A phenylalanine on a glycine-rich loop is the landmark of this site on FliW, a bacterial flagellar assembly factor. Beside it lie hydrophobic strands and loops lined with polar side chains. The starting design, a 77-residue minibinder, laid two helices across this surface.

FliW sequence: MKIQTDYYGEVEYDQEDLVTISGGFFGFSDLTYYLPICLSEDEGSLLLMQSTEQPDIAFVVINPAFLSPDYSPILSQEELACLDVSDSGELSYYALCVIRNNYLENTVNMKCPLAINPKTRKGKQVILENPDYGYRHKISSFPGMLEPPNTDDRSDGYADTAEKKE

Starting binder: NILQEFLQFKKKKYRKLLERRKELEKMSKKELREFLKAVEYAIREAEEYIGEDDEEMKEIYEEAKELRDEVKKRLKQ

Predicted starting complex, target first:
Amino acid sequence: MKIQTDYYGEVEYDQEDLVTISGGFFGFSDLTYYLPICLSEDEGSLLLMQSTEQPDIAFVVINPAFLSPDYSPILSQEELACLDVSDSGELSYYALCVIRNNYLENTVNMKCPLAINPKTRKGKQVILENPDYGYRHKISSFPGMLEPPNTDDRSDGYADTAEKKE
Amino acid sequence: NILQEFLQFKKKKYRKLLERRKELEKMSKKELREFLKAVEYAIREAEEYIGEDDEEMKEIYEEAKELRDEVKKRLKQ
Repeated sequence: MKIQTDYYGEVEYDQEDLVTISGGFFGFSDLTYYLPICLSEDEGSLLLMQSTEQPDIAFVVINPAFLSPDYSPILSQEELACLDVSDSGELSYYALCVIRNNYLENTVNMKCPLAINPKTRKGKQVILENPDYGYRHKISSFPGMLEPPNTDDRSDGYADTAEKKE
Repeated sequence: NILQEFLQFKKKKYRKLLERRKELEKMSKKELREFLKAVEYAIREAEEYIGEDDEEMKEIYEEAKELRDEVKKRLKQ
């Protein structure tokens, strides 16, 4: 099957790759069918959620476990029933990124993830009640996202607990 | 950075959308309704998923709201 996308042009996909988001993303309730497209293998589970219904609508999402391995959403019984699961741990989670002019200031919405049942590929954007999960966490503040290669001024034998090459 | 490339792509798309303001008189009512949807989606997307700390983006956003209102006015005729 083929769809038009603004960012990638024409994209060919299998029907089995589609995700159905019940009620859509917040503010986009009329768009329910999405194709996940990998944005970068370097950043792990960074995806573009491309609407199959509107070529100009796509959202950048990241797997929150990549940022915080202890991310543990708790959904209501109504939300779990809507997604055909009995436990929050059965779901896959993706968090929306807010893109800033300075990429070091990009944020992730940990409070309102997209929860997907991986067996049915049905999802729903939910609002979590845990006060530790906010709408705008800086992506650069997570430990795994601050390990870029250092410059020459850090090359004078910078061998600490993270050295693994020599 | 891939996210910065995506942001710049979005800014270019928004500017192309705004440039179509000069085509409004040539659009049919059907074309105006489709155009209105595109403008409204751009506004919502910028509000929710593009940071507001960018002066260029603020200008694009305000112009898009003005364009939305102009298209709505033409559709009421």

The landmark, FliW's Phe28, met the binder's second helix, while the first helix reached FliW's Tyr7, Val60 and Ile99. Each step applied script-chosen substitutions to the current lead, the best design so far. All structures and outcomes here were computed, and none was checked by experiment.

## Step 1: Ile50

I50V shortened a binder loop residue that only grazed FliW's Val98 and Ile99. Predicted binding was weaker, so the starting design stayed. Val50 made no steady contact, and the binder's Gln4 lost its hold on FliW's Asn101 and Tyr103. The missing carbon may have mattered through how the binder sat.

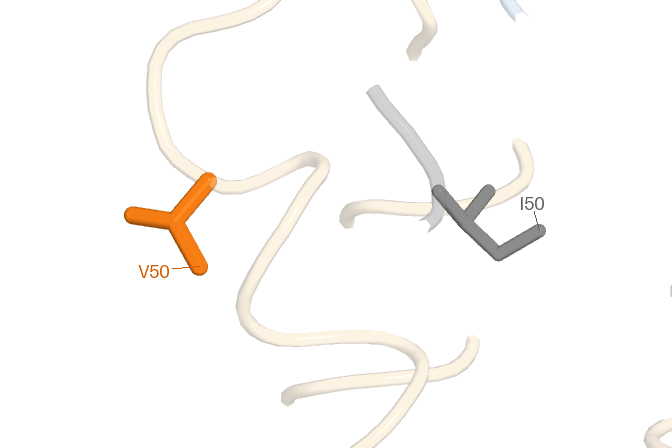
I50V, with the old binder laid onto the new pose, the old side chain gray and the new one orange; no target residue (otherwise blue) is close enough to draw. The close-ups each come from a single predicted structure, whose polar contacts are dashed; the text follows the consensus of the predictions, so the two can differ.

## Step 2: Glu45

E45M replaced a second-helix glutamate that brushed FliW's Phe28, Asp56, Ile57 and Ala58. The substitution strengthened predicted binding and entered the current lead. Met45 packed against FliW's Phe28, Ile57 and Phe59. A flexible, nonpolar chain probably suited this greasy patch better than a charge that prefers water.

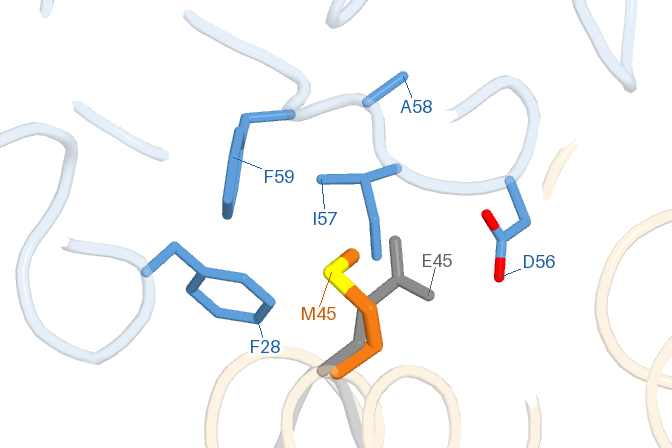
E45M with FliW's Phe28, Asp56, Ile57, Ala58 and Phe59.

## Step 3: Leu7 and the second helix

L7Y, K37R, A38R and R44N came together. The binder's Leu7 had rested on FliW's Ile99, while Lys37 and Ala38 skimmed its Gln54 and Asp56, respectively. Binder Arg44 touched FliW's Phe28, hydrogen-bonded to the Gly27 backbone and paired with Asp30.

Predicted binding grew stronger, and all four were kept. The new tyrosine spanned FliW's Ile99, Arg100 and Asn101, and Arg38 formed a salt bridge with its Asp56. Arg37 stayed peripheral, and Asn44 retained the old contacts except the salt bridge. Wider coverage and the new charge pair could both have helped.

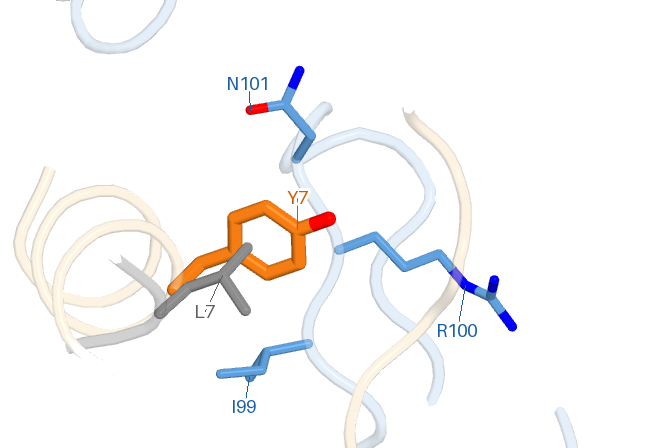
L7Y with FliW's Ile99, Arg100 and Asn101.

## Step 4: Ile2 and Lys26

I2P altered a residue lightly touching FliW's Tyr7, Leu39 and Leu46, and K26R one without steady target contact. Predicted binding hardly moved, and neither was adopted. Pro2 skimmed the same residues and Arg26 stayed clear. Proline is often tolerated at the start of a helix.

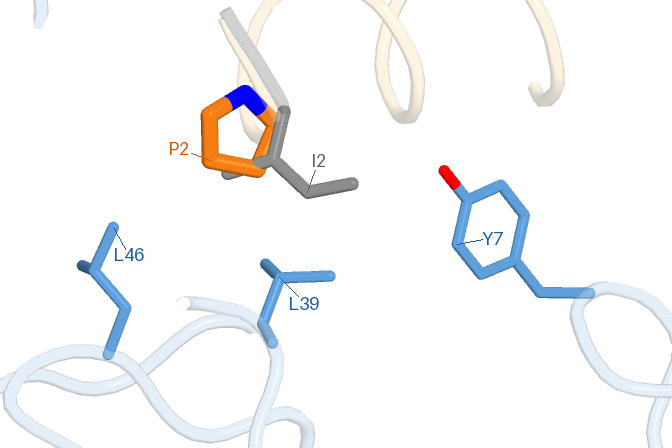
I2P with FliW's Tyr7, Leu39 and Leu46.

## Step 5: Glu48 and Glu55

E48L and E55P removed two binder glutamates, the first just reaching FliW's Val98, the second lacking any steady contact. With stronger predicted binding, this became the current lead. Leu48 only grazed FliW's Phe26, Gly27 and Val98, and Pro55 stayed off the target, so the contacts explain little. Shedding charge near a hydrophobic patch, or stiffening the start of the third helix, may have helped.

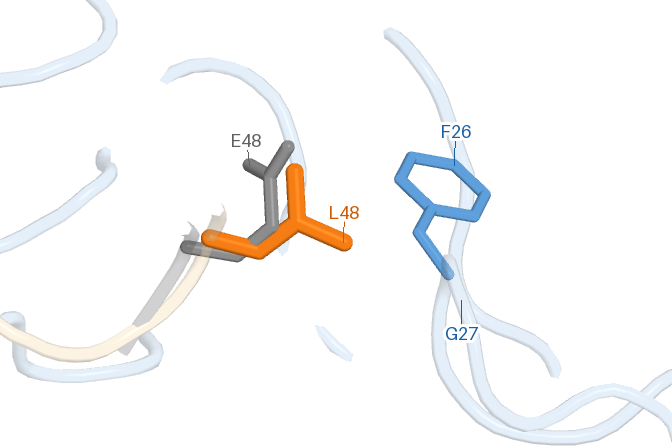
E48L with FliW's Phe26 and Gly27.

## Step 6: Tyr7 and Phe9

Y7H and F9L changed two first-helix rings. The binder's Tyr7 had covered FliW's Ile99, Arg100 and Asn101, and Phe9 lay against FliW's Asp6 and Tyr7. Predicted binding fell sharply, and the pair was dropped. His7 gained hydrogen bonds but left FliW's Arg100, Leu9 left its Asp6, and binder Phe6 slipped off its Val60 and Ile99. The new bonds apparently could not offset the lost packing.

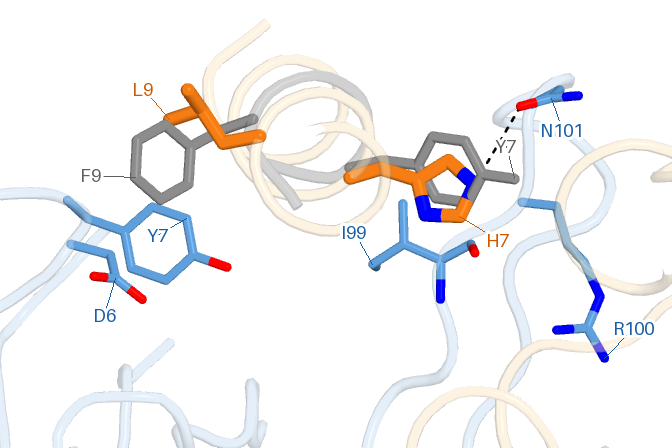
Y7H and F9L with FliW's Asp6, Tyr7, Ile99, Arg100 and Asn101.

## Step 7: Tyr49 and Asp53

Y49Q came with D53S. The binder's Tyr49 had packed on FliW's Phe28, Phe59 and Leu96 and hydrogen-bonded to the backbones of Phe26 and Ile99. Binder Asp53 lay against FliW's Arg100 and bonded to the Asn101 and Asn102 backbone. Much weaker predicted binding ruled the variant out. Gln49 merely brushed FliW's Val98 and Ile99, and Ser53 lost touch. Either loss could have been costly.

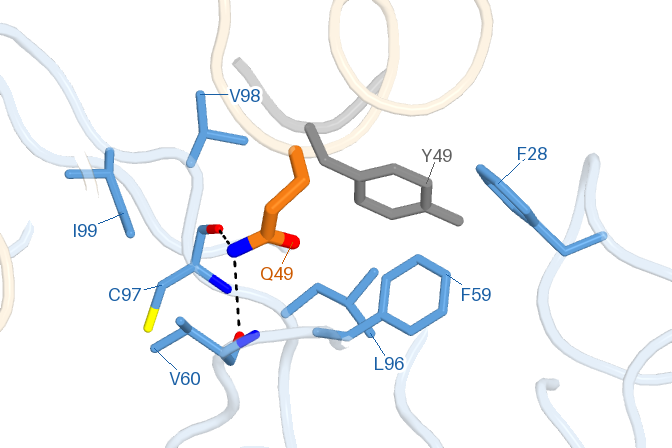
Y49Q with FliW's Phe28, Phe59, Leu96, Val98 and Ile99.

## Step 8: Lys11 and Tyr49

K11E reversed a charge that skimmed FliW's Asn101, while Y49F took the hydroxyl off the ring lying against FliW's Phe28, Phe59 and Leu96. The current lead stood, as predicted binding was far weaker. Phe49 kept the packing but lost the bond to FliW's Phe26 backbone. Glu11 made no steady contact, and binder Gln8 let go of FliW's Asn101. The hydroxyl may matter, though the charge reversal clouds that reading.

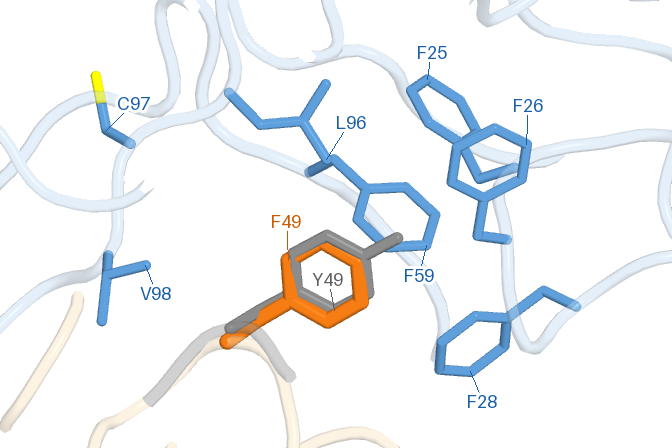
Y49F with FliW's Phe26, Phe28, Phe59 and Leu96.

## Step 9: The first helix and Asp53

F6M, Y7Q, Q8S and D53Y arrived together. The binder's Phe6 had nestled among FliW's Tyr7, Leu48, Val60 and Ile99, and the other three all touched its Asn101 loop. Predicted binding weakened greatly, and nothing was kept. The pose shifted, Met6 lost FliW's Val60 and Ile99, and Gln7 held only a bond to the Ile99 backbone. Ser8 and Tyr53 made no steady contact, so the damage was probably shared.

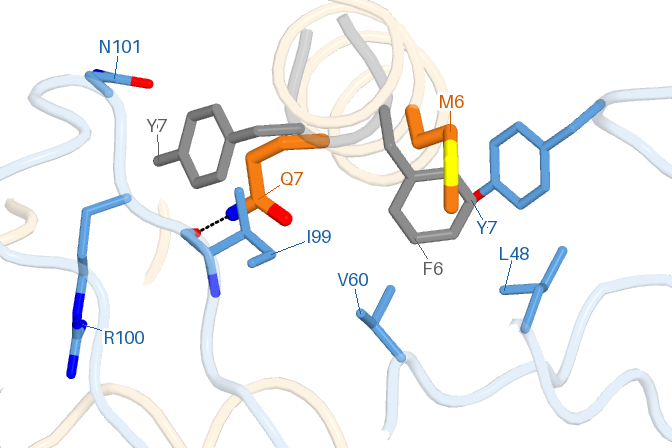
F6M and Y7Q with FliW's Tyr7, Leu48, Val60, Ile99 and Asn101.

## Step 10: Ile2

I2L reshaped the side chain resting on FliW's Leu39. Predicted binding stayed about level, and isoleucine remained. Leu2 only brushed FliW's Leu39 and Ser40, suggesting that close packing here contributed little.

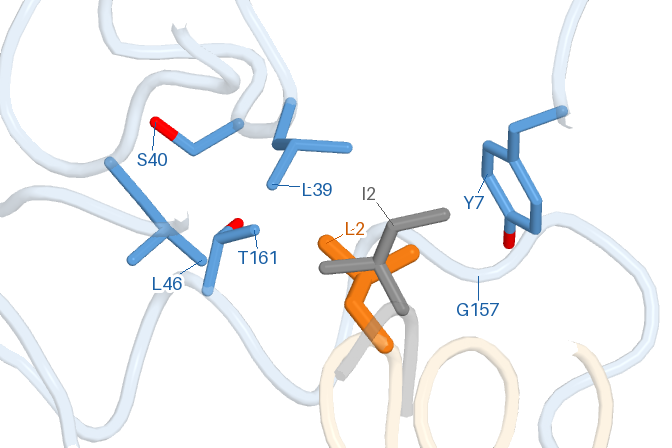
I2L with FliW's Tyr7, Leu39, Ser40 and Leu46.

## Step 11: Arg37

R37L removed a charge that just reached FliW's Gln54. It made no real difference to predicted binding and was not retained. Leu37 grazed FliW's Asp30 and Gln54, so like lysine and arginine it seemed peripheral.

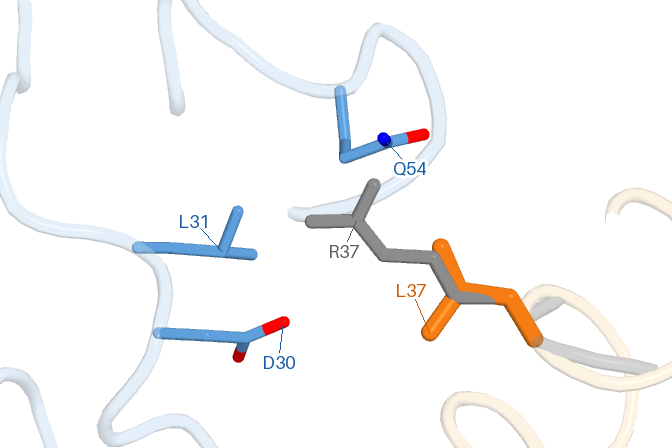
R37L with FliW's Asp30, Leu31 and Gln54.

## Step 12: An amide at position 2

I2N put a polar group where isoleucine lay against FliW's Leu39. The current lead stayed, with predicted binding essentially unchanged. Asn2 hydrogen-bonded to that leucine's backbone. This edge position appeared to accept quite different chemistries.

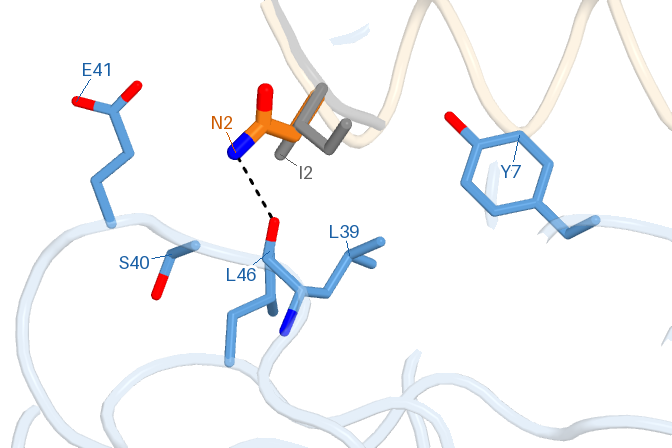
I2N with FliW's Tyr7, Leu39, Ser40, Glu41 and Leu46.

## Step 13: Phe6 and Tyr49

F6M and Y49M replaced the binder rings that sat against FliW's Val60 and Ile99, and its Phe28, Phe59 and Leu96, respectively. Predicted binding was far weaker, and both were discarded. Met6 reached FliW's Leu39 but left Val60 and Ile99, while Met49 only skimmed the target's Val98 to Arg100. Binder Gly51 also lost its backbone bond to FliW's Ile99. Hydrophobicity alone seemed unable to replace the rings' shape.

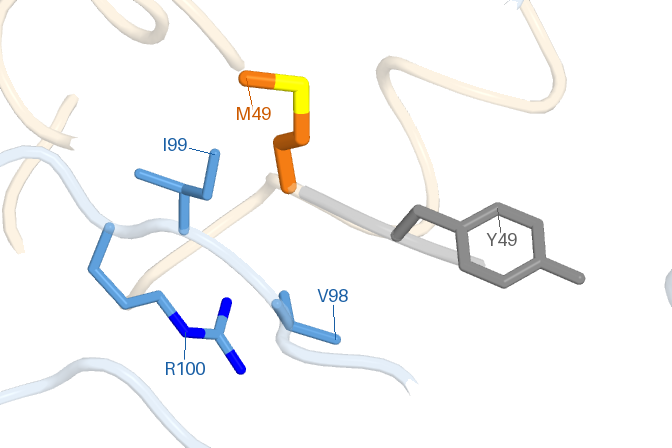
Y49M, with the old binder laid onto the new pose, beside FliW's Val98, Ile99 and Arg100.

## Step 14: The first helix and Glu47

The substitutions were L3V, F9T, K10R and E47R. The binder's Leu3 had touched FliW's Leu46 and Val60, Phe9 its Asp6 and Tyr7, and Lys10 its Asp56 backbone. Glu47 had no steady partner. A large drop in predicted binding left the current lead in place. Val3 moved to FliW's Ile99, Thr9 and Arg10 engaged only its Tyr7, and Arg47 grazed its Arg136. Poorer coverage of the strands may have contributed.

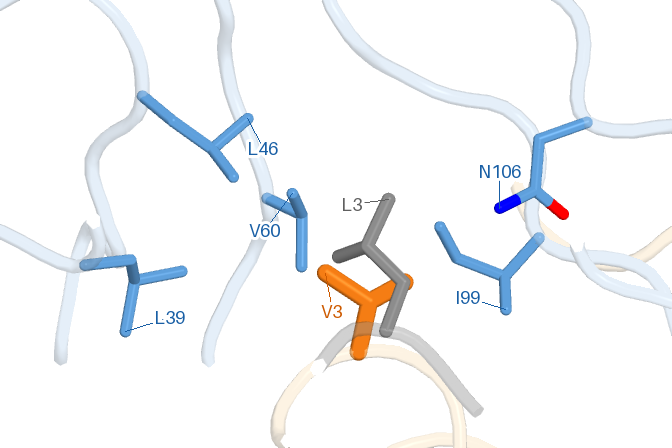
L3V with FliW's Leu39, Leu46, Val60, Ile99 and Asn106.

## Step 15: Ile2, Leu3, Lys10 and Asp53

I2V and L3M changed the residues on FliW's Leu39, Leu46 and Val60, while K10L and D53V changed those bonded to its backbone at Asp56, Asn101 and Asn102. Predicted binding came out much weaker, and the set was rejected. Val2 kept its contact and Met3 added FliW's Cys97, Ile99 and Asn106, but nonpolar Leu10 and Val53 could not make those hydrogen bonds. That loss plausibly outweighed the extra packing.

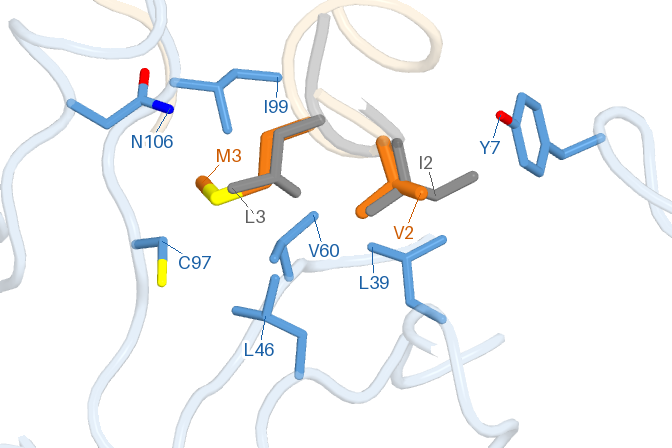
L3M and I2V with FliW's Leu39, Leu46, Val60, Cys97, Ile99 and Asn106.

## Step 16: Asn44 and Met45

N44R and M45E restored two starting residues. The binder's Asn44 had contacted FliW's Gly27 and Phe28, and Met45 its Phe28 and Phe59. The reversal weakened predicted binding greatly and was not kept. Arg44 matched the asparagine's contacts, but Glu45 packed only on FliW's Ile57, and binder Tyr49 lost the target's Phe26 and Phe28. Given step 2, the glutamate was the likelier cause.

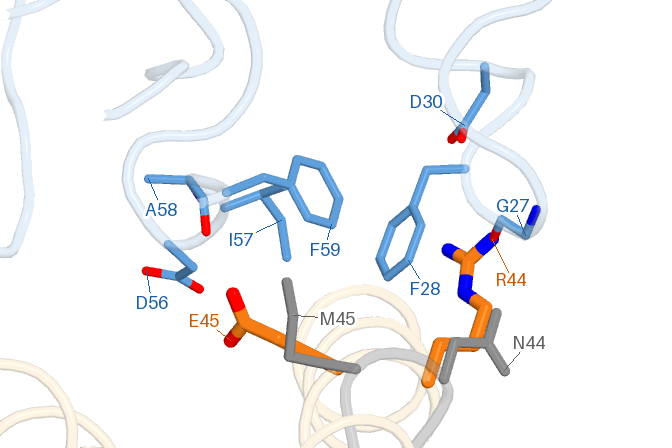
M45E and N44R with FliW's Gly27, Phe28, Ile57 and Phe59.

## Step 17: Tyr41 and the first helix

Y41W joined L3V, Y7F and F9V. The binder's Tyr41 had packed on FliW's Phe28, Leu31, Gln54 and Ile57 and hydrogen-bonded to Asp30. The other three touched FliW's Leu46 and Val60, its Ile99 loop, and its Asp6 and Tyr7, respectively. Far weaker predicted binding excluded them all. The pose shifted, with Trp41 losing FliW's Asp30, Val3 its strand contacts, Phe7 its Arg100 and Val9 its Asp6. No single substitution could be blamed.

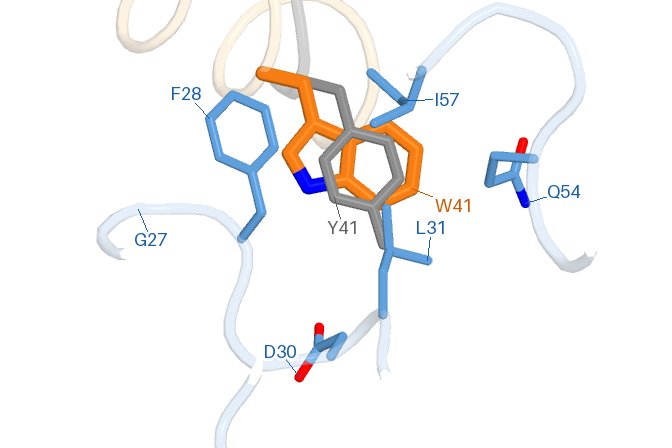
Y41W with FliW's Phe28, Asp30, Leu31, Gln54 and Ile57.

## What FliW wants from a binder

The best design came from step 5 and carried L7Y, K37R, A38R, R44N, E45M, E48L and E55P. Its modelled interface was confident, and its predicted binding was far stronger than at the start.

Final binder: NILQEFYQFKKKKYRKLLERRKELEKMSKKELREFLRRVEYAINMAELYIGEDDPEMKEIYEEAKELRDEVKKRLKQ

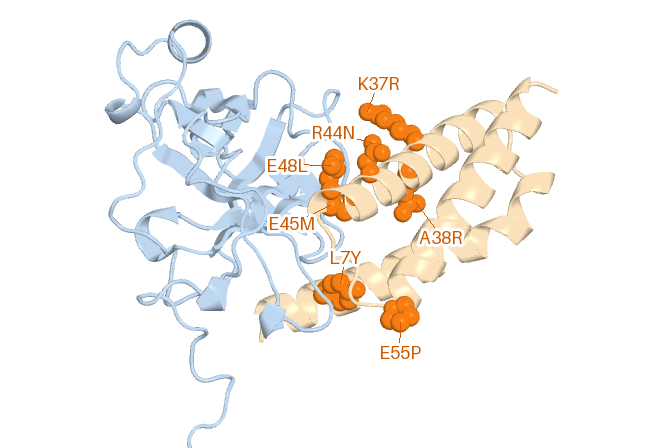
The final complex, with FliW pale blue, the binder pale orange and side chains that differ from the start as orange spheres.

The predictions favor enclosing FliW's Phe28 with nonpolar methionine at binder position 45, the one gain traced to a single substitution, and tyrosines at 41 and 49, which offer both rings and hydrogen bonds. On the first helix, they favor Leu3 and Phe6 over the hydrophobic strands, with large aromatics at 7 and 9. Binder Lys10 and Asp53 supply bonds to FliW's backbone, and Arg38 pairs with its Asp56. These preferences mostly rest on grouped substitutions, so they are less certain.

Binder positions 2 and 37 look tolerant. The predictions argue against placing an acid at 45, shortening Ile50, replacing the interface rings with smaller or flexible side chains, and trading backbone hydrogen bonds for extra hydrophobic contact.